Biochemist: The target is a PTS EIIA type-2 domain-containing protein from Lactobacillaceae, and the site poses a mixed problem. Its helices offer greasy leucine, isoleucine and alanine beside arginine, lysine and glutamate, while the neighbouring strands and loops add polar side chains and backbone that can hydrogen-bond. An antibody Fv has to satisfy both kinds of surface at once.
Target sequence: MVKDNLVNLNIHAKTENDVFDYVGNQLISKGYANAGYIEAVKNRENEFPTGLAAPKITLAVPHVDPEFVKSPFIFIGRTENPVKIKQMAINTEIETSNFCFLGIKEGSGQAGLLKNIIYALRNDDFINKLETSRSETELVELYRTYLDKEN
Starting heavy-chain and light-chain variable domains: VH: QVQLVQSGAEVKKPGASVKVSCKASGYSFTKSAYNWVRQATGQGLEWMGGMLPFNGYTGYAQKFQGRVTMTTNTAISTAYMELSSLRSEDTAVYYCVRHKNIRKDGGTYLVSYPWGQGTLVTVSS VL: QSVLTQPPSASGTPGQRVTISCSGSSSNIGSGDVSWYQQLPGTAPKLLIYSNNNRPSGVPDRFSGSKSGTSASLAIGGLQSEDEADYYCAAADSSRSASWVFGGGTRLTVL

A model of the two together, with the target as the first chain:
Amino acid sequence: MVKDNLVNLNIHAKTENDVFDYVGNQLISKGYANAGYIEAVKNRENEFPTGLAAPKITLAVPHVDPEFVKSPFIFIGRTENPVKIKQMAINTEIETSNFCFLGIKEGSGQAGLLKNIIYALRNDDFINKLETSRSETELVELYRTYLDKEN
Amino acid sequence: QVQLVQSGAEVKKPGASVKVSCKASGYSFTKSAYNWVRQATGQGLEWMGGMLPFNGYTGYAQKFQGRVTMTTNTAISTAYMELSSLRSEDTAVYYCVRHKNIRKDGGTYLVSYPWGQGTLVTVSS
Amino acid sequence: QSVLTQPPSASGTPGQRVTISCSGSSSNIGSGDVSWYQQLPGTAPKLLIYSNNNRPSGVPDRFSGSKSGTSASLAIGGLQSEDEADYYCAAADSSRSASWVFGGGTRLTVL
């Protein structure tokens, strides 16, 4: 699911909706998501914010219902400047440059993948590499190591 | 009417665990987040953590990391908070609270309503 | 120790206006929404104000909230004996260890 063409570390965005527009258009044009994806991810984020906070970094994990996913994906995004998002469950406003978009065709698979992301955010190796890496290849491999397990 | 009803008062010894239940009615359980707040006698309010039933996400206050577990049973619209290794300082009333985003006048707003009636947990030897 | 600072007590006579302050920081009140809760003796807290200045259905319009910089204020006009309660402010904290933070509470006495 983590692929070399599903990454951008220099997203130019002022708001979270700008990020959703950019990534959504990439996913639709590459055949991973259907035409309703962009509106769906914005609506889902408003209803169920996905921000996660760790000691050194923050991460948003936008996702949608399976009906908007054509093929499974993980899109790794980083914005040039932090944007405002809301934290999962408690809805506090936080800032992040890091985005991990999830697309799963099986609804139960999203909970497992989210659990793996939460566990990765407790791992110092993941946090330090996510914070310091400036290479798309390194970040694709980092996320693949922690999240994209075929076993 | 929207409502949260909590389990009854508990008396525990130091070192034990307690599990408080919080049953929702009058709305869709999975469309909201659930937070737990406690209040020692004569003291203020202290946030313990939050839970999102939809995906099982939990976020705990650092003070309670390692001692608290928040779970749900969506089939019966019930949230749970379990606190282990109890000490006398854990004597308090424990509240569950619904957090929900609402839309009003083109904006989105967080509402912390309703609160459960509270569950007194007394820890004494 | 509370993250948000409230005066421990306030008082007024029936018909008067009372304000209760809540002081925080740039990581909470300065960047997030403030809510206020009324707690009558022996009862659960009740939402009084959400998102700085909004009243839920059923809360009288003599209750109002405001926010400026890193401070918030609850105003109670036309004070009534049933307003005697504890009042708490709360805010989201947007720091990297983000949480839901409360003031220490203000006990309002109606003389």
Residues are counted straight along each chain. What do we know about the starting pose?

Structural biologist: Little, because the model cannot place the starting Fv reliably. All structures and score changes here are computed predictions; nobody has observed them in an experiment. The start is our first working design.

Biochemist: Take the mutant with heavy-chain N101H in CDR-H3 and light-chain R96F in CDR-L3. How does it compare?

Structural biologist: It scores level with the working design, so neither mutation is kept. Histidine brings a ring to 101, and phenylalanine removes a positive charge at 96. With no trustworthy pose before or after, the contacts cannot say what either swap does.

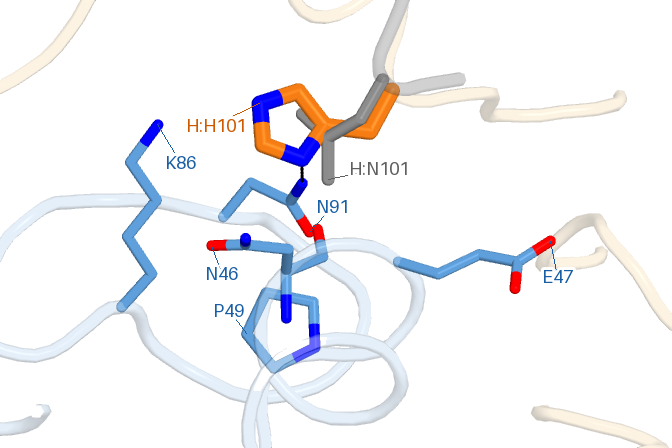
Close-up of heavy-chain N101H, with the old side chain gray, the new one orange and target residues including N46, E47 and N91 blue. In every panel, a dashed line is a polar contact in that particular model; the text follows the consensus of the predictions, so the two can differ.

Biochemist: Next, heavy-chain Y57S in CDR-H2 together with light-chain S99D in CDR-L3?

Structural biologist: This mutant scores below the working design, which stays unchanged. Serine keeps a hydroxyl at 57 but gives up the aromatic ring; aspartate adds a negative charge at 99. Losing the ring may hurt, but the pose is unreliable and the two mutations come together, so that is only a guess.

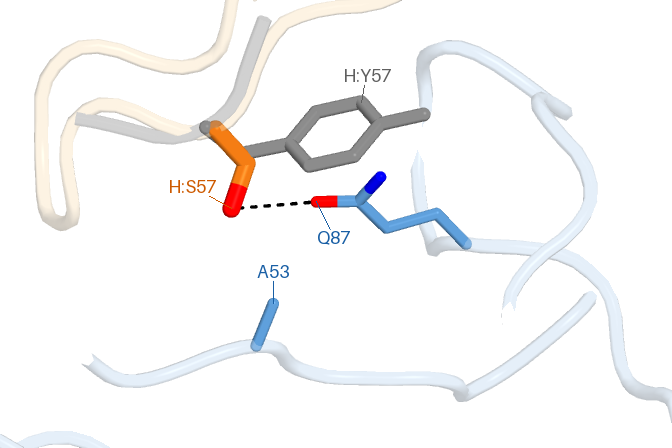
Close-up of heavy-chain Y57S near the target's A53 and Q87, with the old binder laid onto the new pose.

Biochemist: What about three heavy-chain mutations: N35I in CDR-H1, Y57F in CDR-H2 and L110S in CDR-H3?

Structural biologist: Together they score below the working design, and none is carried forward. N35I trades a polar amide for a greasy chain, Y57F removes only a hydroxyl, and L110S swaps a greasy side chain for a small polar one. No dependable contacts exist to divide the blame.

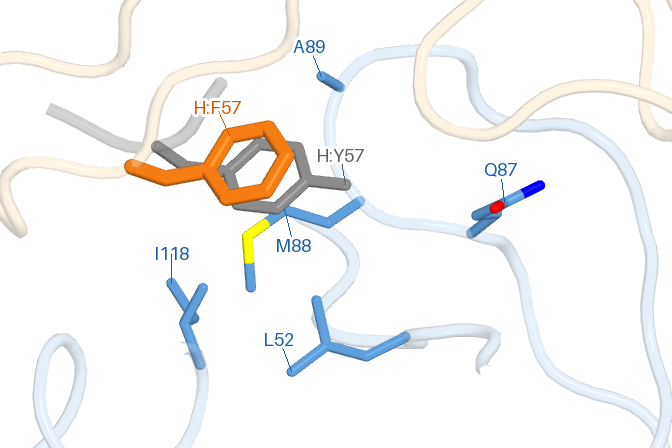
Close-up of heavy-chain Y57F near the target's L52, Q87, M88, A89 and I118.

Biochemist: Now a single mutation, light-chain R96E in CDR-L3?

Structural biologist: It scores above the working design, so E96 is carried forward. The mutation reverses the charge, yet E96 makes no lasting contact with the target in the model. The contacts therefore leave the gain unexplained.

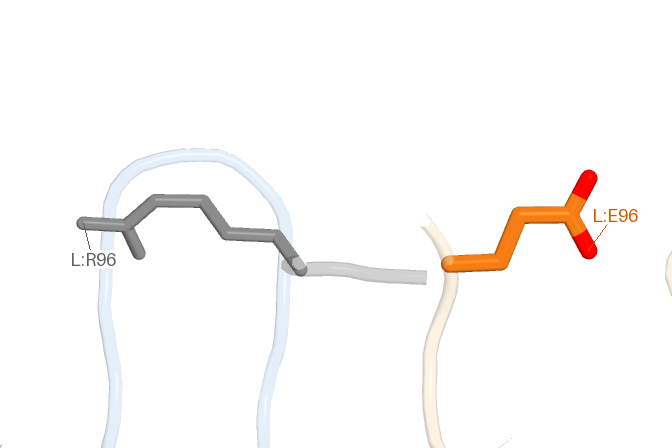
Close-up of light-chain R96E, with the old binder laid onto the new pose and no target residue close enough to be drawn.

Biochemist: On that background, try heavy-chain T30Y in CDR-H1 with N55H in CDR-H2.

Structural biologist: That mutant scores far below the working design, and both mutations are dropped. Before the change, T30 only grazes the target's F48, while N55 rests against its L114. Afterwards neither new side chain has a reliable placement. Both are bulkier than what they replace, so crowding is possible, but the pair cannot be separated.

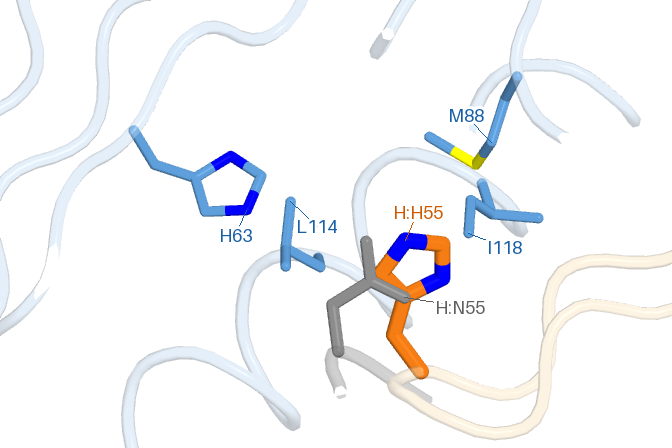
Close-up of heavy-chain N55H near the target's H63, M88, L114 and I118.

Biochemist: And heavy-chain N55F on its own?

Structural biologist: It also scores far below the working design, so N55 stays. Phenylalanine ought to like the greasy L114 that N55 touches, yet the modelled pose is no longer dependable. A large ring may not fit this particular arrangement of the binder, which is an inference about this background only.

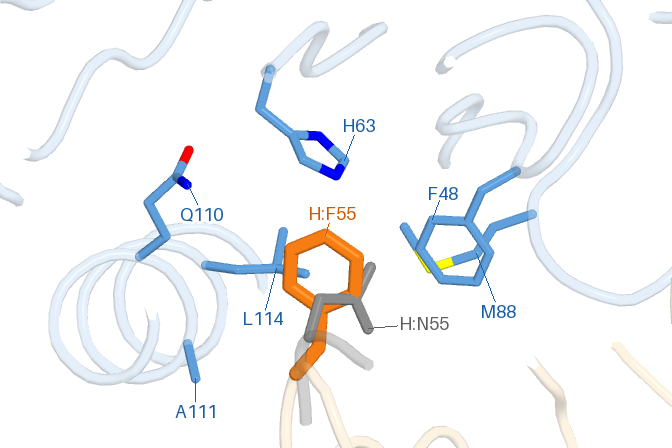
Close-up of heavy-chain N55F near the target's F48, H63, M88, A111 and L114.

Biochemist: Consider heavy-chain H99W in CDR-H3 paired with light-chain S94N in CDR-L3.

Structural biologist: The pair scores far above the working design, and W99 and N94 are both carried forward. H99 had only skimmed the target's A89; W99 lies against I90 and hydrogen-bonds to its backbone. S94 had brushed Q87, T92 and I94; N94 hydrogen-bonds to E93.

The whole pose shifts too. Heavy-chain A33 now packs against A89, N35 hydrogen-bonds to A89's backbone, and W47 covers I90, while F54 leaves R44. A broad aromatic side chain plausibly suits greasy I90, but the two mutations share the credit.

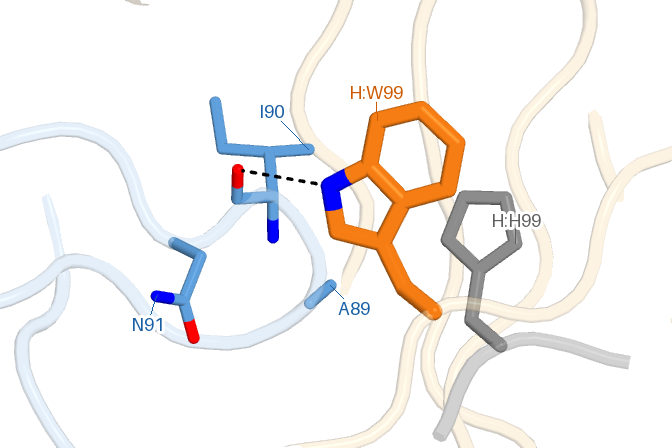
Close-up of heavy-chain H99W near the target's A89, I90 and N91.

Biochemist: With that pose, what do heavy-chain F54H, Y57R and N101H do together?

Structural biologist: They score far below the working design, and all three are rejected. F54 had been resting on the target's L114. Y57 had packed among L52, M88 and I118 while hydrogen-bonding to Q87 and to A53's backbone. N101 had hydrogen-bonded to N91 and to E47's backbone. The replacements have no reliable placement. Arginine's charge probably suits Y57's greasy surroundings poorly, though the other two changes may contribute.

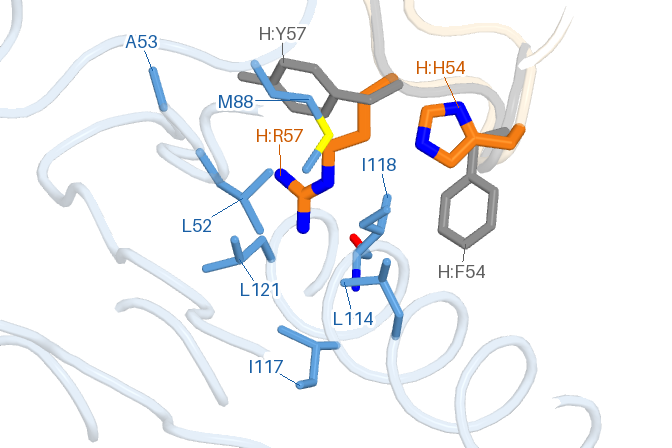
Close-up of heavy-chain Y57R and F54H near the target's L52, M88, L114 and I118, with the mutant laid onto the earlier design's pose.

Biochemist: Then heavy-chain G50N in CDR-H2 with light-chain N94F in CDR-L3?

Structural biologist: This mutant scores far below the working design, so G50 and N94 remain. G50 had lightly touched the target's A89 and I90; N50 touches only A89. F94 exchanges the hydrogen bond to E93 for packing on Q87, I90 and T92. Meanwhile the pose moves, and the heavy-chain contacts from A33, N35 and W47 disappear. Extra bulk at 50 may push the binder away, but this pair alone cannot show it.

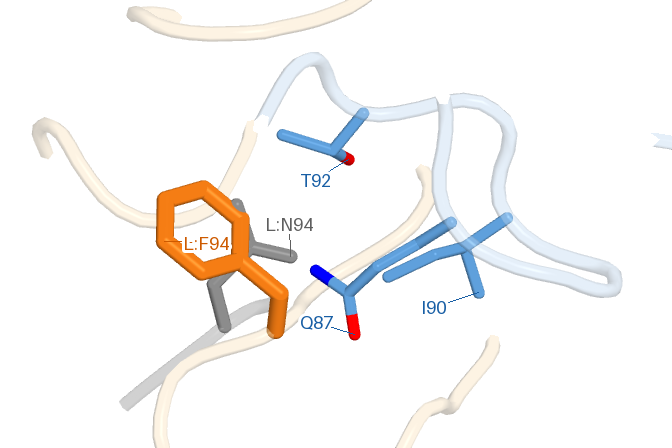
Close-up of light-chain N94F near the target's Q87, I90 and T92, with the old binder laid onto the new pose.

Biochemist: How about heavy-chain G59H in CDR-H2 and N101W in CDR-H3?

Structural biologist: It scores far below the working design, and neither is kept. G59 had merely brushed the target's Q87 and I90, whereas N101 had held N91 and E47's backbone by hydrogen bonds. Neither replacement is confidently placed. Tryptophan is much larger and less polar than asparagine, a likely poor match for those partners, but G59H may also matter.

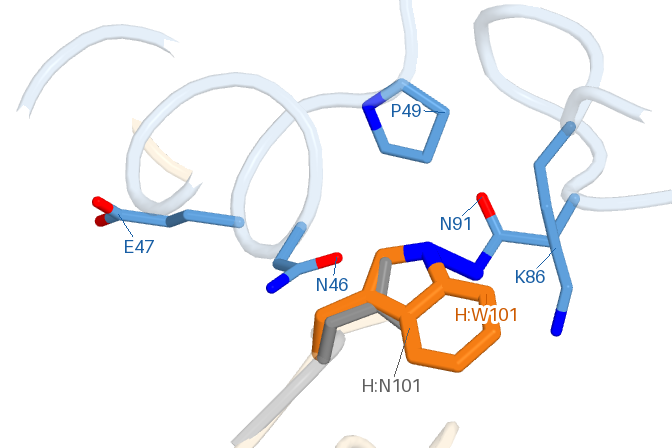
Close-up of heavy-chain N101W near the target's N46, E47, P49 and N91.

Biochemist: Does heavy-chain G50N alone tell us more?

Structural biologist: It does: alone, it scores far below the working design, and G50 stays. N50 still touches the target's A89, but the pose shifts, again losing the contacts of heavy-chain A33, N35 and W47 with A89 and I90. Heavy-chain K31 also ends up near R44, positive beside positive. Glycine has no side chain, so the added bulk is the likely trouble.

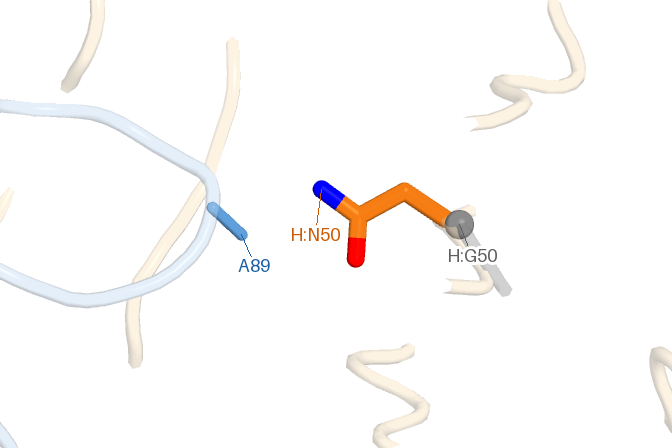
Close-up of heavy-chain G50N near the target's A89, with the old binder laid onto the new pose.

Biochemist: And heavy-chain F54K in CDR-H2, by itself?

Structural biologist: It scores level with the working design, which keeps F54. The phenylalanine's packing on the target's L114 goes, and K54 sits near R44, another positive charge. On chemistry alone one would expect a cost; the contacts don't explain why none appears.

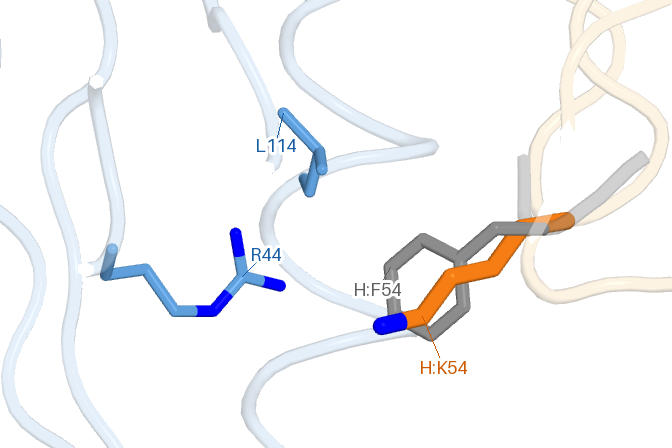
Close-up of heavy-chain F54K near the target's R44 and L114.

Biochemist: What happens with heavy-chain Y57N alone?

Structural biologist: The mutant scores far below the working design, so Y57 stays. The tyrosine had covered the target's L52, M88 and I118 and hydrogen-bonded to Q87 and A53's backbone. N57 has no dependable placement. Asparagine is polar but has no ring, so lost greasy contact is a reasonable explanation.

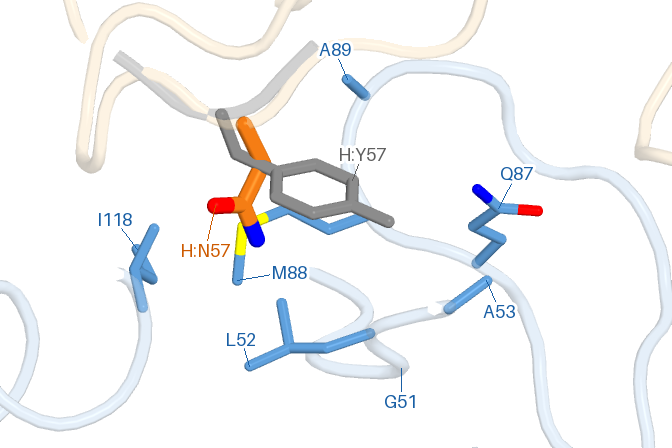
Close-up of heavy-chain Y57N near the target's L52, A53, Q87, M88 and I118, with the mutant laid onto the earlier design's pose.

Biochemist: Let's look at heavy-chain M51F, Y57M and T108L, the first two in CDR-H2 and the last in CDR-H3.

Structural biologist: That trio scores far below the working design and is discarded. M51 had barely met the target's A89, T108 had packed on N46, and Y57 had its full set of contacts. None of the new side chains is reliably placed. Methionine is greasy but lacks tyrosine's hydroxyl, which may matter, though three changes are tangled here.

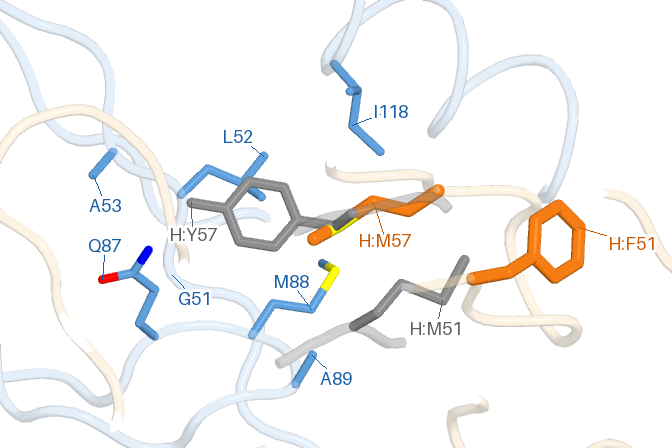
Close-up of heavy-chain Y57M and M51F near the target's L52, A53, Q87, M88 and I118.

Biochemist: Now heavy-chain Y57F with light-chain W100R in CDR-L3?

Structural biologist: It scores far below the working design, and both are refused. F57 keeps the ring but cannot make the side-chain hydrogen bonds to the target's Q87 and A53's backbone. W100 had hydrogen-bonded to I90's backbone and packed on T92; R100 replaces that aromatic surface with charge. Either loss could be responsible.

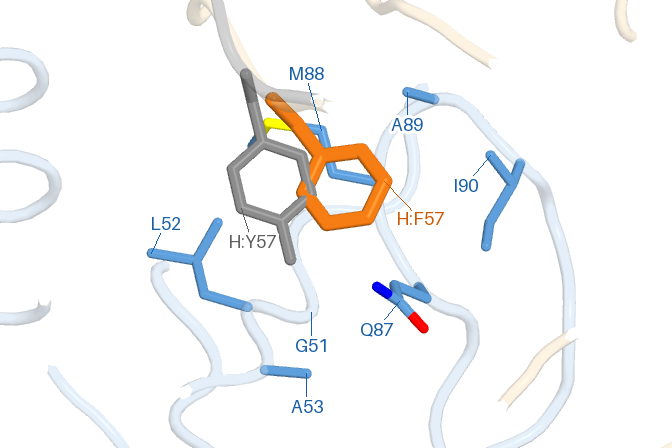
Close-up of heavy-chain Y57F near the target's L52, A53, Q87, M88 and A89, with the mutant laid onto the earlier design's pose.

Biochemist: Next come heavy-chain F54K and N55F with light-chain A98P in CDR-L3.

Structural biologist: Together they score above the working design, and all three are carried forward. K54 again sits near the target's R44. F55 now reaches H63, M88, A111 and L114, where N55 had met L114 and I118. P98 keeps A98's packing on T92. W99 loses its hydrogen bond to I90's backbone but still packs there, and N94 now bonds to E93's backbone.

Since F54K alone made no difference, the greasy reach of F55 is a plausible source of the gain, but A98P, or the combination, could also supply it.

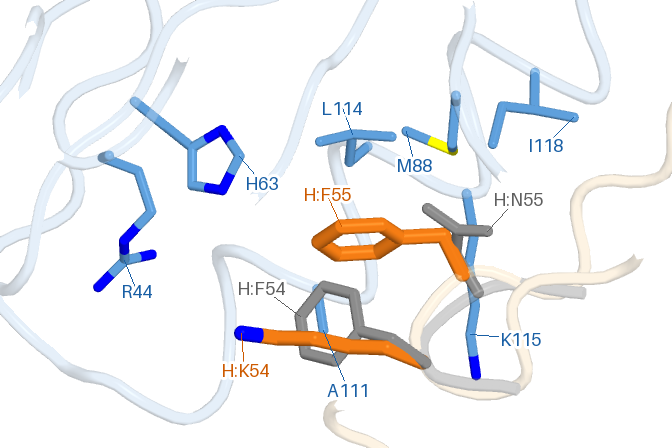
Close-up of heavy-chain N55F and F54K near the target's R44, H63, M88, A111 and L114.

Biochemist: So which design finishes on top?

Structural biologist: This one, with heavy-chain F54K, N55F and H99W and light-chain S94N, R96E and A98P. It scores far above the start, and its modelled interface is confident.
Final heavy-chain and light-chain variable domains: VH: QVQLVQSGAEVKKPGASVKVSCKASGYSFTKSAYNWVRQATGQGLEWMGGMLPKFGYTGYAQKFQGRVTMTTNTAISTAYMELSSLRSEDTAVYYCVRWKNIRKDGGTYLVSYPWGQGTLVTVSS VL: QSVLTQPPSASGTPGQRVTISCSGSSSNIGSGDVSWYQQLPGTAPKLLIYSNNNRPSGVPDRFSGSKSGTSASLAIGGLQSEDEADYYCAAADNSESPSWVFGGGTRLTVL

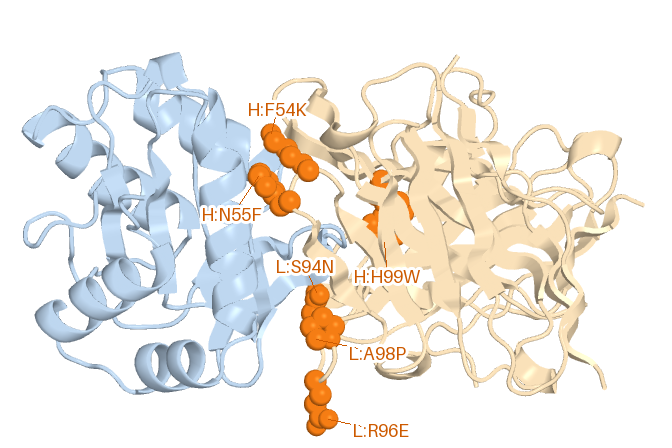
The whole final complex, with the target pale blue, the binder pale orange and the side chains that differ from the start shown as orange spheres.

Biochemist: What does this target want from a binder?

Structural biologist: The predictions favor tyrosine at heavy-chain 57, where a ring meets L52, M88 and I118 and a hydroxyl serves the polar neighbours. No replacement tried there helps, though only Y57N was tested alone. They favor glycine at heavy-chain 50, since G50N alone costs the pose its contacts around A89 and I90.

Near I90, aromatic W99 and light-chain W100 look suitable; near N91 and E47, a polar N101 does. Light-chain N94 suits E93. These four rest on combined mutations, so their separate worth is unsettled. F55 fits the greasy patch around M88, A111 and L114 in the final background, but not in the earlier one. K54 is tolerated beside R44 rather than shown to help, and the benefit of E96 remains unexplained.

What the predictions disfavor is bulk at 50 and any side chain at 57 that gives up either the ring or the hydroxyl.